# Reading a nanobody interface on a winged helix-turn-helix regulator, mutation by mutation

The surface this binder covers is a mixed one. Part of it is a greasy patch on the target's helices, part is an exposed loop, and between them lies a cluster of charged side chains. The target is a winged helix-turn-helix transcriptional regulator from Sphingomonadales, and the binder is a nanobody. The structures and binding outcomes here are all computed; nothing was measured in a laboratory.

Target sequence: MMNVAYKGLHFANCNDVAPILYRLAEKWPILVMMVLATGPRHFNQLRREAEGISQRMLTRTLRTLERDGLVSRTVQDTCPPRVDYALTSLGESFRDPIAALGTWALHHVHDIRRAQLRYDRLQAEA

Starting binder sequence: QVQLVESGGGLVRPGGSLRLSCAASGSISSFDGVGWYRQAPGKQRELVARITDEGQTLYADSVKGRFTISRDNAKNAVYLQMNSLKPEDTAVYYCNALSLKGFLLDYWGQGTQVTVSS

This is the structural model for those sequences.
């Protein structure tokens, strides 16, 4: 007998959602979207704010976010031309989920590390 | 602990202008982005305009060319100049400030009503 909650979380829905979650939960997409939540940025500003990201990785990250409809790329009619990146409306809607998940992780990083050390210690004694 | 207070809302005829102000209890220069959102009855809150700590701006398509966001760090304030107002601009307008500290901290004001009608 199948539970109604079980049907609501059927594996077909998980297969549709999981690739999106994996992609968006990665370090660089999260950091780039956090920076863009504060407002539009040029490429080099994003590189500075997402410290440690390579140019190739930032380009790939932005391309992926643009393809997902979370980030828009706009070429400014200036001299020289400048490219702005900004969150779309869909990207803006992911702001609160990112903040909630990150805040939880930040508040519990020490508890998690302590549990890892305990687990590793017990495995070594076995 | 940071408080944002909006002012400058009111009733205005179509085509009129209003200037919204947002005063912060802390230093506004300490935020990575500040902006304005609005919420009309029965609708979701939407971004109207945002300005970064480096001065880059973003506007909703519906307000481009009519609204201008600015900040004055010396007066510790953010402004939204609203020109050529339309009835569809009627909403409660909220000031928002974002900091990258603590992962992504945001602060919201209580809102100020803007009504555009004959």
């Amino acid at each position: 007998m199948m539970n109604v909650a079980y049907k609501g979380l059927h594996f077909a829905n998980c297969n549709d959602v999981a690739p999106i979650l994996y992609r968006l939960a990665e370090k660089w997409p999260i950091l780039v979207m956090m920076v863009l939540a504060t407002g539009p940025r040029h490429f080099n500003q994003l590189r500075r704010e997402a410290e440690g990201i390579s140019q190739r990785m930032l380009t790939r990250t932005l391309r992926t976010l643009e393809r997902d409809g979370l980030v828009s790329r706009t070429v400014q009619d200036t001299c020289p031309p400048r490219v702005d990146y900004a969150l779309t409306s869909l990207g803006e809607s992911f702001r609160d989920p990112i903040a909630a998940l990150g805040t939880w992780a930040l508040h519990h990083v020490h508890d998690i590390r302590r549990a890892q050390l305990r687990y590793d210690r017990l495995q070594a004694e076995a | 602990q940071v408080q944002l207070v909006e002012s400058g809302g009111g009733l205005v005829r179509p085509g009129g202008s209003l200037r919204l102000s947002c005063a912060a209890s802390g230093s506004i220069s300490s935020f990575d982005g500040v902006g304005w959102y609005r919420q009309a009855p029965g609708k979701q809150r939407e971004l109207v305009a945002r300005i970064t700590d480096e001065g880059q701006t973003l506007y909703a398509d519906s307000v481009k060319g009519r609204f201008t966001i600015s900040r004055d760090n010396a007066k510790n304030a953010v402004y939204l100049q609203m020109n050529s107002l339309k009835p569809e601009d009627t909403a409660v307008y909220y000031c928002n400030a974002l900091s990258l500290k603590g992962f992504l901290l945001d602060y919201w004001g209580q809102g100020t009503q803007v009504t555009v009608s004959s």

Numbering runs sequentially along each chain, so the binder's numbers are not those of a standard antibody scheme.

On the target, Met34, Val35, Ile98, Ala99 and Gly102 form the greasy patch, Gly39 to His42 form the loop, and Glu92, Arg95 and Asp96 supply the charge. In the starting model, the binder's CDR3 leucines and Phe103 cover the patch. CDR2 lies along the loop, and the binder's Asp106 forms a salt bridge with target Arg95. Each round below mutates the best design so far, called the reference.

## Round 1: R50S + T57I

With R50S + T57I, the overall complex is predicted to be far more loosely bound than the reference. Both positions are in CDR2. In the reference, Arg50 packs against target Thr38 and Gly39, despite sitting near the like-charged Arg95, while Thr57 only grazes Pro40. With both mutations, the model no longer places either residue reliably. Serine is probably too short to replace arginine's packing, but the pair was not separated, so Ile57 may share the blame. The starting design remains the reference.

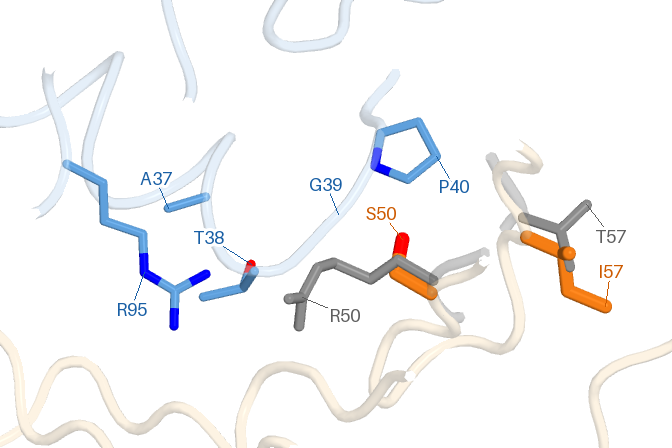
R50S and T57I beside target residues Ala37, Thr38, Gly39, Pro40 and Arg95; the old side chains are gray, the new ones orange and the target's residues blue. Throughout, dashed lines are the polar contacts of just the one model drawn; some don't hold up in repeat predictions, and the text doesn't count them.

## Round 2: Q56L + D106W

Once Q56L + D106W is in the sequence, affinity is predicted to be lower. In CDR2, Gln56 packs on Pro40 and hydrogen-bonds to Gln45 and to the backbone of Pro40. Leu56 gives up those hydrogen bonds but packs across Pro40, Arg41 and His42. In CDR3, Asp106 trades its salt bridge with Arg95 for Trp106 packing on Ala99. Contacts from the binder's Asp32 and Asp53 to target Arg41 also vanish, as does Leu98's packing on Arg95. The lost charge pairing at 106 is a likely cost, though this pair cannot prove it. The reference stays the same.

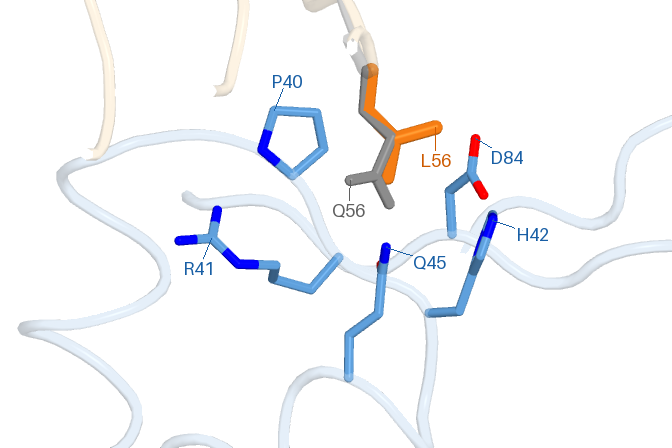
Q56L beside target residues Pro40, Arg41, His42, Gln45 and Asp84.

## Round 3: E54S

The binder bearing E54S is predicted to stick to the target about as well as the reference. Glu54, in CDR2, has a salt bridge with Arg48 and a hydrogen bond to Gln45, but it also sits near the like-charged Glu49. Ser54 makes only marginal contact with Gln45. Thr52 loses its packing on Pro40 and Arg41, and Asp32 its backbone hydrogen bond to Arg41. Glu54's polar contacts may therefore be worth little on balance. The mutation is not carried forward.

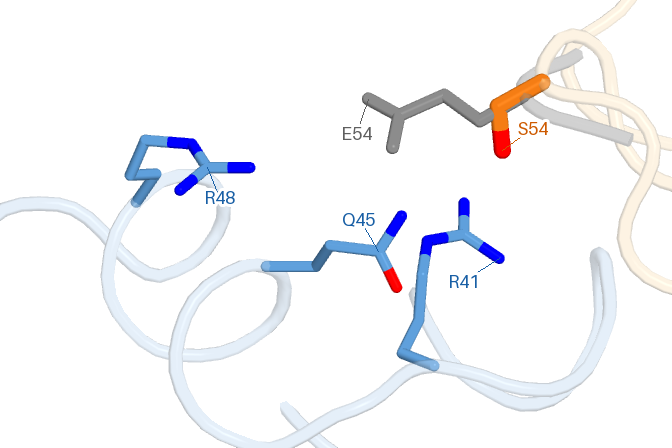
E54S beside target residues Arg41, Gln45 and Arg48.

## Round 4: F103T

F103T probably makes little difference to binding, according to the prediction. Phe103, in CDR3, packs on target Met34, Ile98, Ala99 and Gly102. The smaller Thr103 reaches Gly102 and Leu106 instead, while the binder's Leu104 picks up Met34. That neighboring leucine may make up for some of the lost aromatic surface. The reference keeps Phe103.

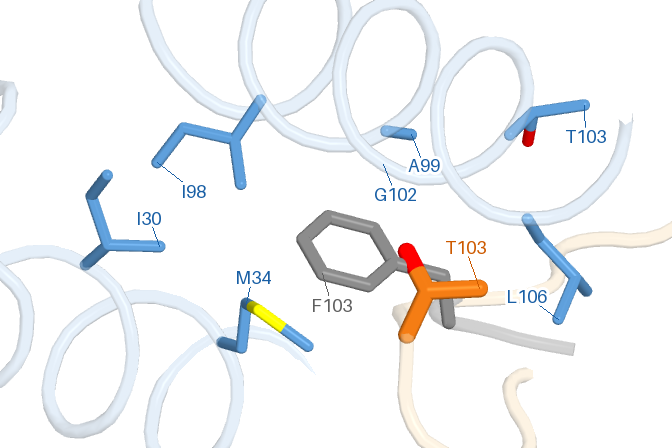
F103T beside target residues Ile30, Met34, Ile98, Ala99, Gly102, Thr103 and Leu106.

## Round 5: F103K

F103K, binder against the target: predicted to be roughly level with the reference. Lys103 has no lasting contact with the target, so all of Phe103's packing is gone. Leu98 also loses Arg95, and Leu104 loses Ala99; the one gain is Leu47 packing on Glu92. On contacts alone this should look costly, and they don't explain why it isn't. The reference again keeps Phe103.

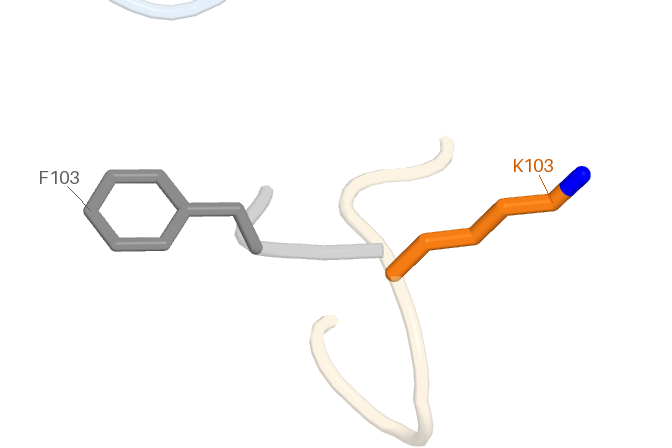
F103K, with the old binder laid onto the new pose; no target residue is close enough to be drawn.

## Round 6: G102E

With G102E, the overall complex is predicted to be more loosely bound than the reference. The binder's own Gly102, in CDR3, only skims target Thr103 and Leu106. Glu102 gains no steady partner there. Leu104 does pick up Met34 and Ala37, but Leu98 loses Ala37, and both Asp32 and Asp53 lose their contacts with Arg41. A likely reason is that a bulky, charged side chain has replaced a glycine where no partner awaits it. The mutation is dropped.

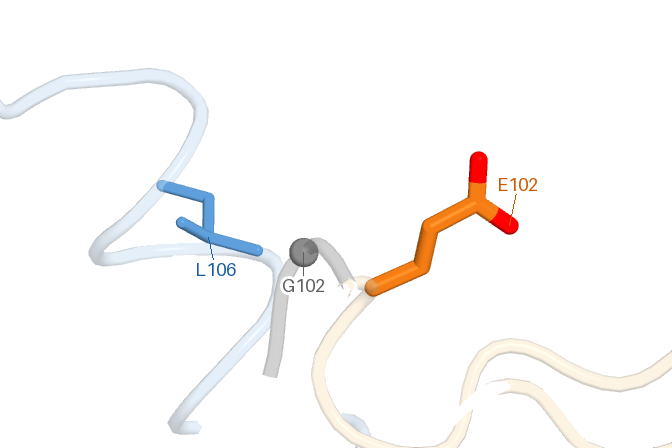
G102E beside target residue Leu106.

## Round 7: D32N + Q56M

Once D32N + Q56M is in the sequence, affinity is predicted to be higher. In CDR1, Asn32 keeps the packing on Thr38 but loses the backbone hydrogen bond to Arg41. In CDR2, Met56 gives up Gln56's hydrogen bonds and packs on Pro40, Arg41, His42 and Asp84. Asp53's salt bridge with Arg41 and Leu98's packing on Ala37 are lost as well. Methionine's long, apolar side chain plausibly suits this loop, but the two mutations were never tested apart. Both are carried forward, and this design is the new reference.

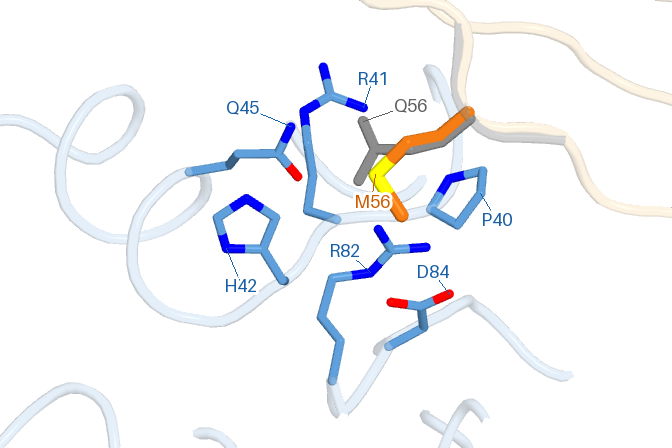
Q56M beside target residues Pro40, Arg41, His42, Gln45, Arg82 and Asp84.

## Round 8: N96W

The binder bearing N96W is predicted to stick to the target worse than the reference. Asn96, in CDR3, hydrogen-bonds to Arg95; Trp96 packs on Thr38 instead. Some contacts return, including Asp53's salt bridge and Asn32's backbone hydrogen bond, both to Arg41. However, Tyr37 loses its hydrogen bonds to Glu92 and Arg95, and Arg50 loses its packing on Thr38. The large aromatic ring probably disturbs the polar network around Arg95. Asn96 stays in the reference.

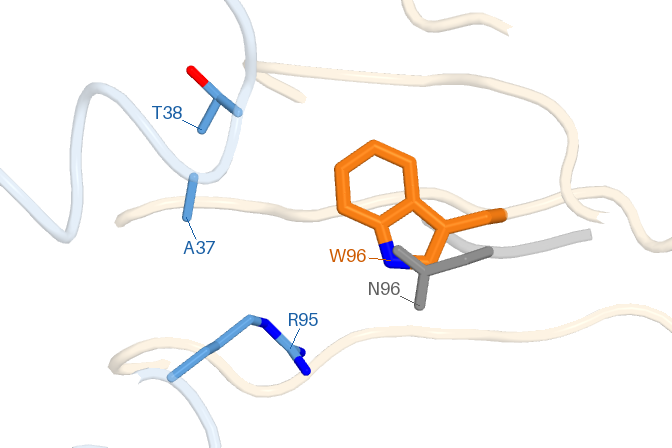
N96W beside target residues Ala37, Thr38 and Arg95.

## Round 9: L58F

L58F probably makes little difference to binding, again by prediction. Leu58, in CDR2, packs on Pro40 and Ala86, and Phe58 packs on the same two residues. Elsewhere, Tyr37 adds packing on Glu92. Both side chains are apolar and seem to do the same job. The reference keeps Leu58.

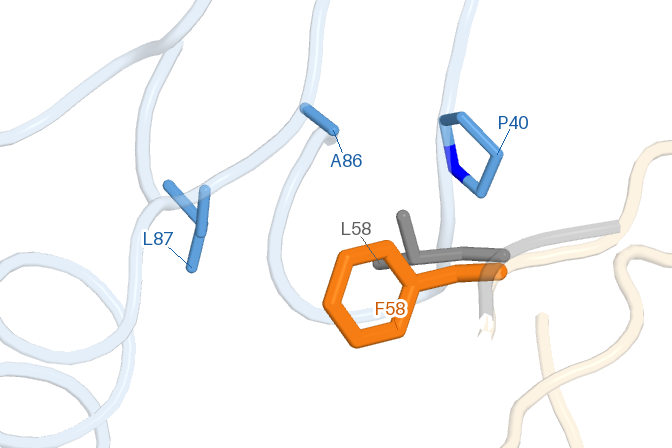
L58F beside target residues Pro40, Ala86 and Leu87.

## Round 10: F103V

F103V, binder against the target: a predicted improvement on the reference. Phe103's packing on Met34, Ile98, Ala99 and Gly102 gives way to a smaller Val103 contact with Gly102 and Leu106. Leu104 now packs on Met34 and Trp108 on Arg95, while Leu100 loses Thr38. Thr103 touched the same two target residues without a predicted gain, albeit in an earlier reference, so contacts alone don't settle the matter. Valine's apolar character may suit the patch better. F103V is carried forward, giving a new reference with Asn32, Met56 and Val103.

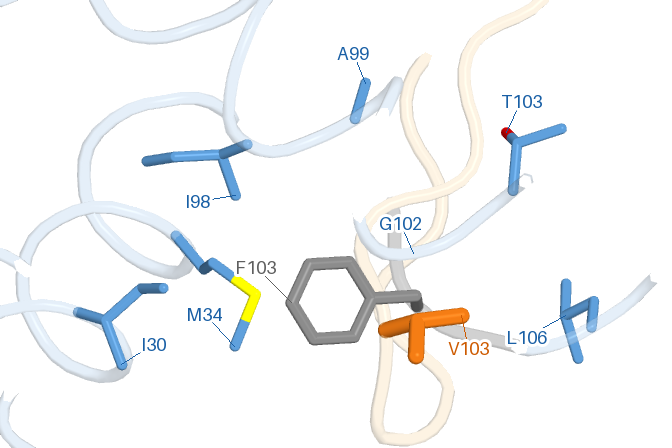
F103V beside target residues Ile30, Met34, Ile98, Ala99, Gly102, Thr103 and Leu106.

## Round 11: E54S

With E54S, now tried in the updated reference, the overall complex is predicted to be about as tightly bound as before. Glu54 enters this round with only its hydrogen bond to Gln45, and Ser54 reduces that to a marginal contact. Little else changes. As in the earlier test, this hydrogen bond seems to contribute little overall. Glu54 stays.

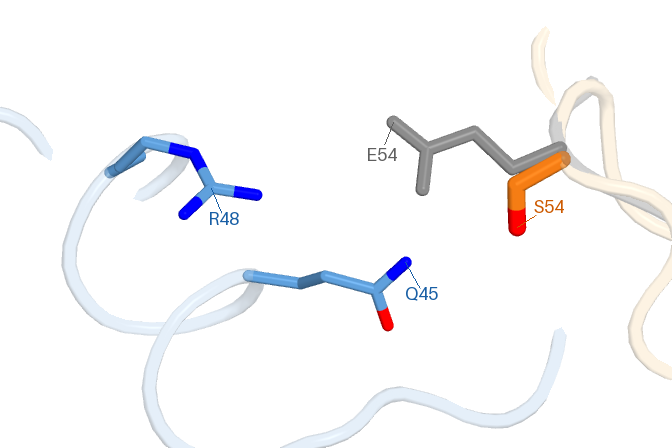
E54S beside target residues Gln45 and Arg48.

## Round 12: D106W

Once D106W is in the sequence, affinity is predicted to be much lower. Asp106 has a salt bridge with Arg95, though it also lies near the like-charged Asp96. Trp106 packs on Arg95, Asp96 and Ala99, and Arg50 gains a salt bridge with Glu92. Even so, the prediction falls sharply, and here the mutation stands alone. The probable reason is that an uncharged tryptophan cannot replace aspartate's charge pairing with Arg95. Asp106 stays.

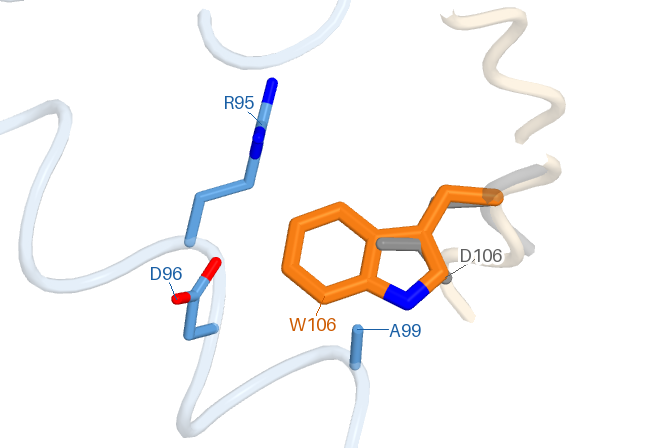
D106W beside target residues Arg95, Asp96 and Ala99.

## Round 13: G33N + D106G

The binder bearing G33N + D106G is predicted to stick to the target far worse than the reference. Gly33, in CDR1, lies at the edge of contact with Thr38, and Asp106 holds its salt bridge with Arg95. With both changed, the model cannot place either residue dependably. Glycine has no charge to offer Arg95, which probably hurts, but Asn33's share is unknown. Neither mutation is kept.

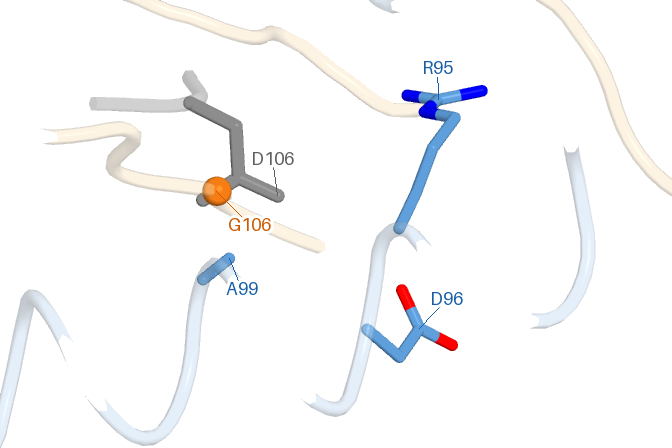
D106G beside target residues Arg95, Asp96 and Ala99.

## Round 14: E54N + V103F

E54N + V103F probably impairs binding, the prediction suggests. Asn54 loses the hydrogen bond to Gln45 and makes only a slight contact there. Phe103, restored in place of valine, packs on Ile30, Met34, Ile98, Gly102 and Leu106, and Leu100 regains Thr38. The design thus gains packing yet is predicted to bind less well. Restoring the larger ring may be the problem, given the gain predicted for F103V, but the pair leaves this open. Glu54 and Val103 stay.

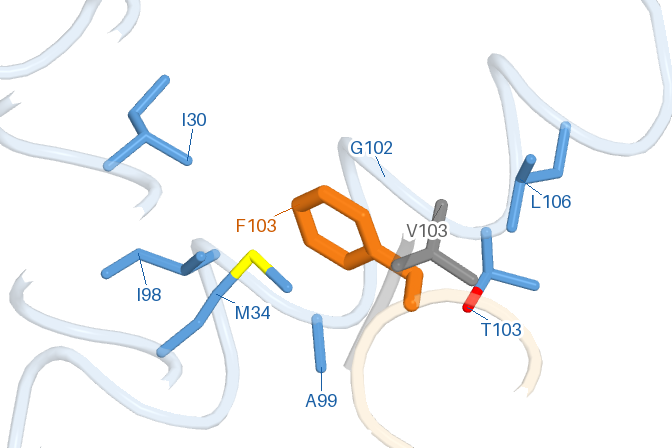
V103F beside target residues Ile30, Met34, Ile98, Ala99, Gly102, Thr103 and Leu106.

## Round 15: L98S

L98S, binder against the target: predicted to improve on the reference. Leu98, in CDR3, packs on Thr38 and Arg95. Ser98 still packs on Thr38 but now hydrogen-bonds to Arg95. Around it, Arg50 gains a hydrogen bond to the backbone of Thr38, Thr52 packs on Pro40 and Leu104 on Ala37. In exchange, Asn96 loses its hydrogen bond to Arg95 and Arg50 its packing on Gly39. A small polar side chain probably suits these polar neighbors better than leucine does. L98S joins the reference.

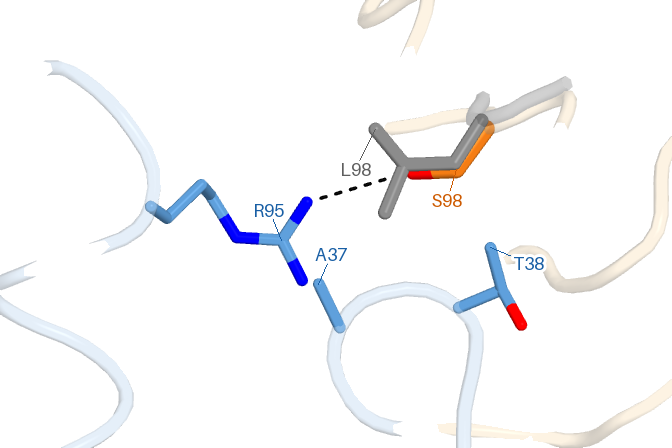
L98S beside target residues Ala37, Thr38 and Arg95.

## Round 16: S98A + L100I

With S98A + L100I, the overall complex is predicted to be about as tightly bound as the reference. Ala98 still packs on Thr38 but loses the hydrogen bond to Arg95. Ile100 keeps leucine's packing on Met34 and Val35 and adds Thr38. Asn96 regains its hydrogen bond to Arg95, while Trp108 loses its packing there. The regained hydrogen bond may offset the lost one, though the two mutations cannot be judged separately. Neither is carried forward.

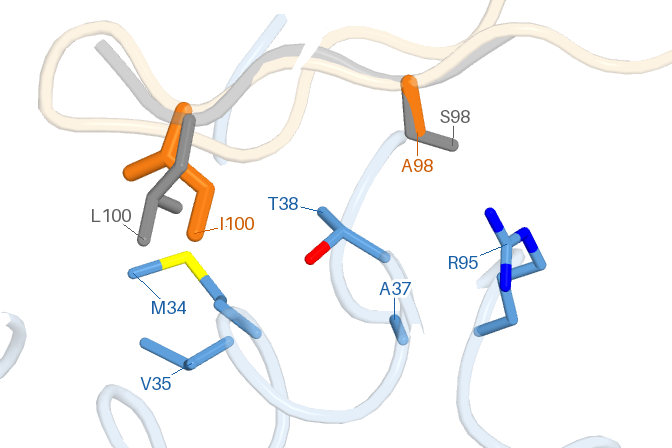
S98A and L100I beside target residues Met34, Val35, Ala37, Thr38 and Arg95.

## The best design

The best design is the one reached with L98S. It carries D32N, Q56M, F103V and L98S, and is predicted to bind far better than the starting binder.

Final binder sequence: QVQLVESGGGLVRPGGSLRLSCAASGSISSFNGVGWYRQAPGKQRELVARITDEGMTLYADSVKGRFTISRDNAKNAVYLQMNSLKPEDTAVYYCNASSLKGVLLDYWGQGTQVTVSS

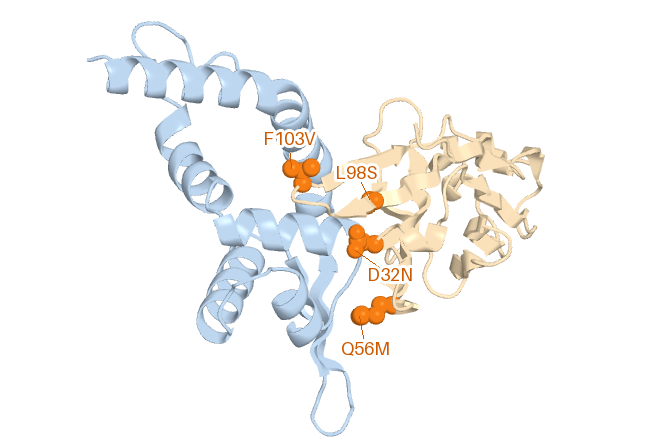
The whole final complex, with the target in pale blue, the binder in pale orange and the side chains that differ from the start as orange spheres.

## What this target wants from a binder

The predictions favor matching each part of the surface with its own chemistry. Around target Arg95, they favor a negative charge at binder position 106: tryptophan alone there is predicted to be very costly, and both pairs that removed the aspartate also fared worse. Nearby, keep Asn96 rather than a bulky aromatic, and use a small side chain at 98. Serine is predicted to beat leucine there, while alanine was tried only alongside another mutation.

Along the Pro40 to His42 loop, the predictions favor apolar cover. Methionine at 56 belongs to an improved pair, though its own share is unproven, and either leucine or phenylalanine serves at 58. Arg50 is worth keeping, with the caution that its loss was tested only alongside T57I.

On the greasy helical patch, leucines at 100 and 104 carry much of the packing, and isoleucine at 100 looks tolerable within its pair. At 103, a modest apolar valine is favored over phenylalanine; more contact there did not mean a better prediction. Position 54 tolerates serine, so it is a poor place to look for large gains. Finally, avoid putting a large charged side chain at binder position 102, where glycine is favored over glutamate.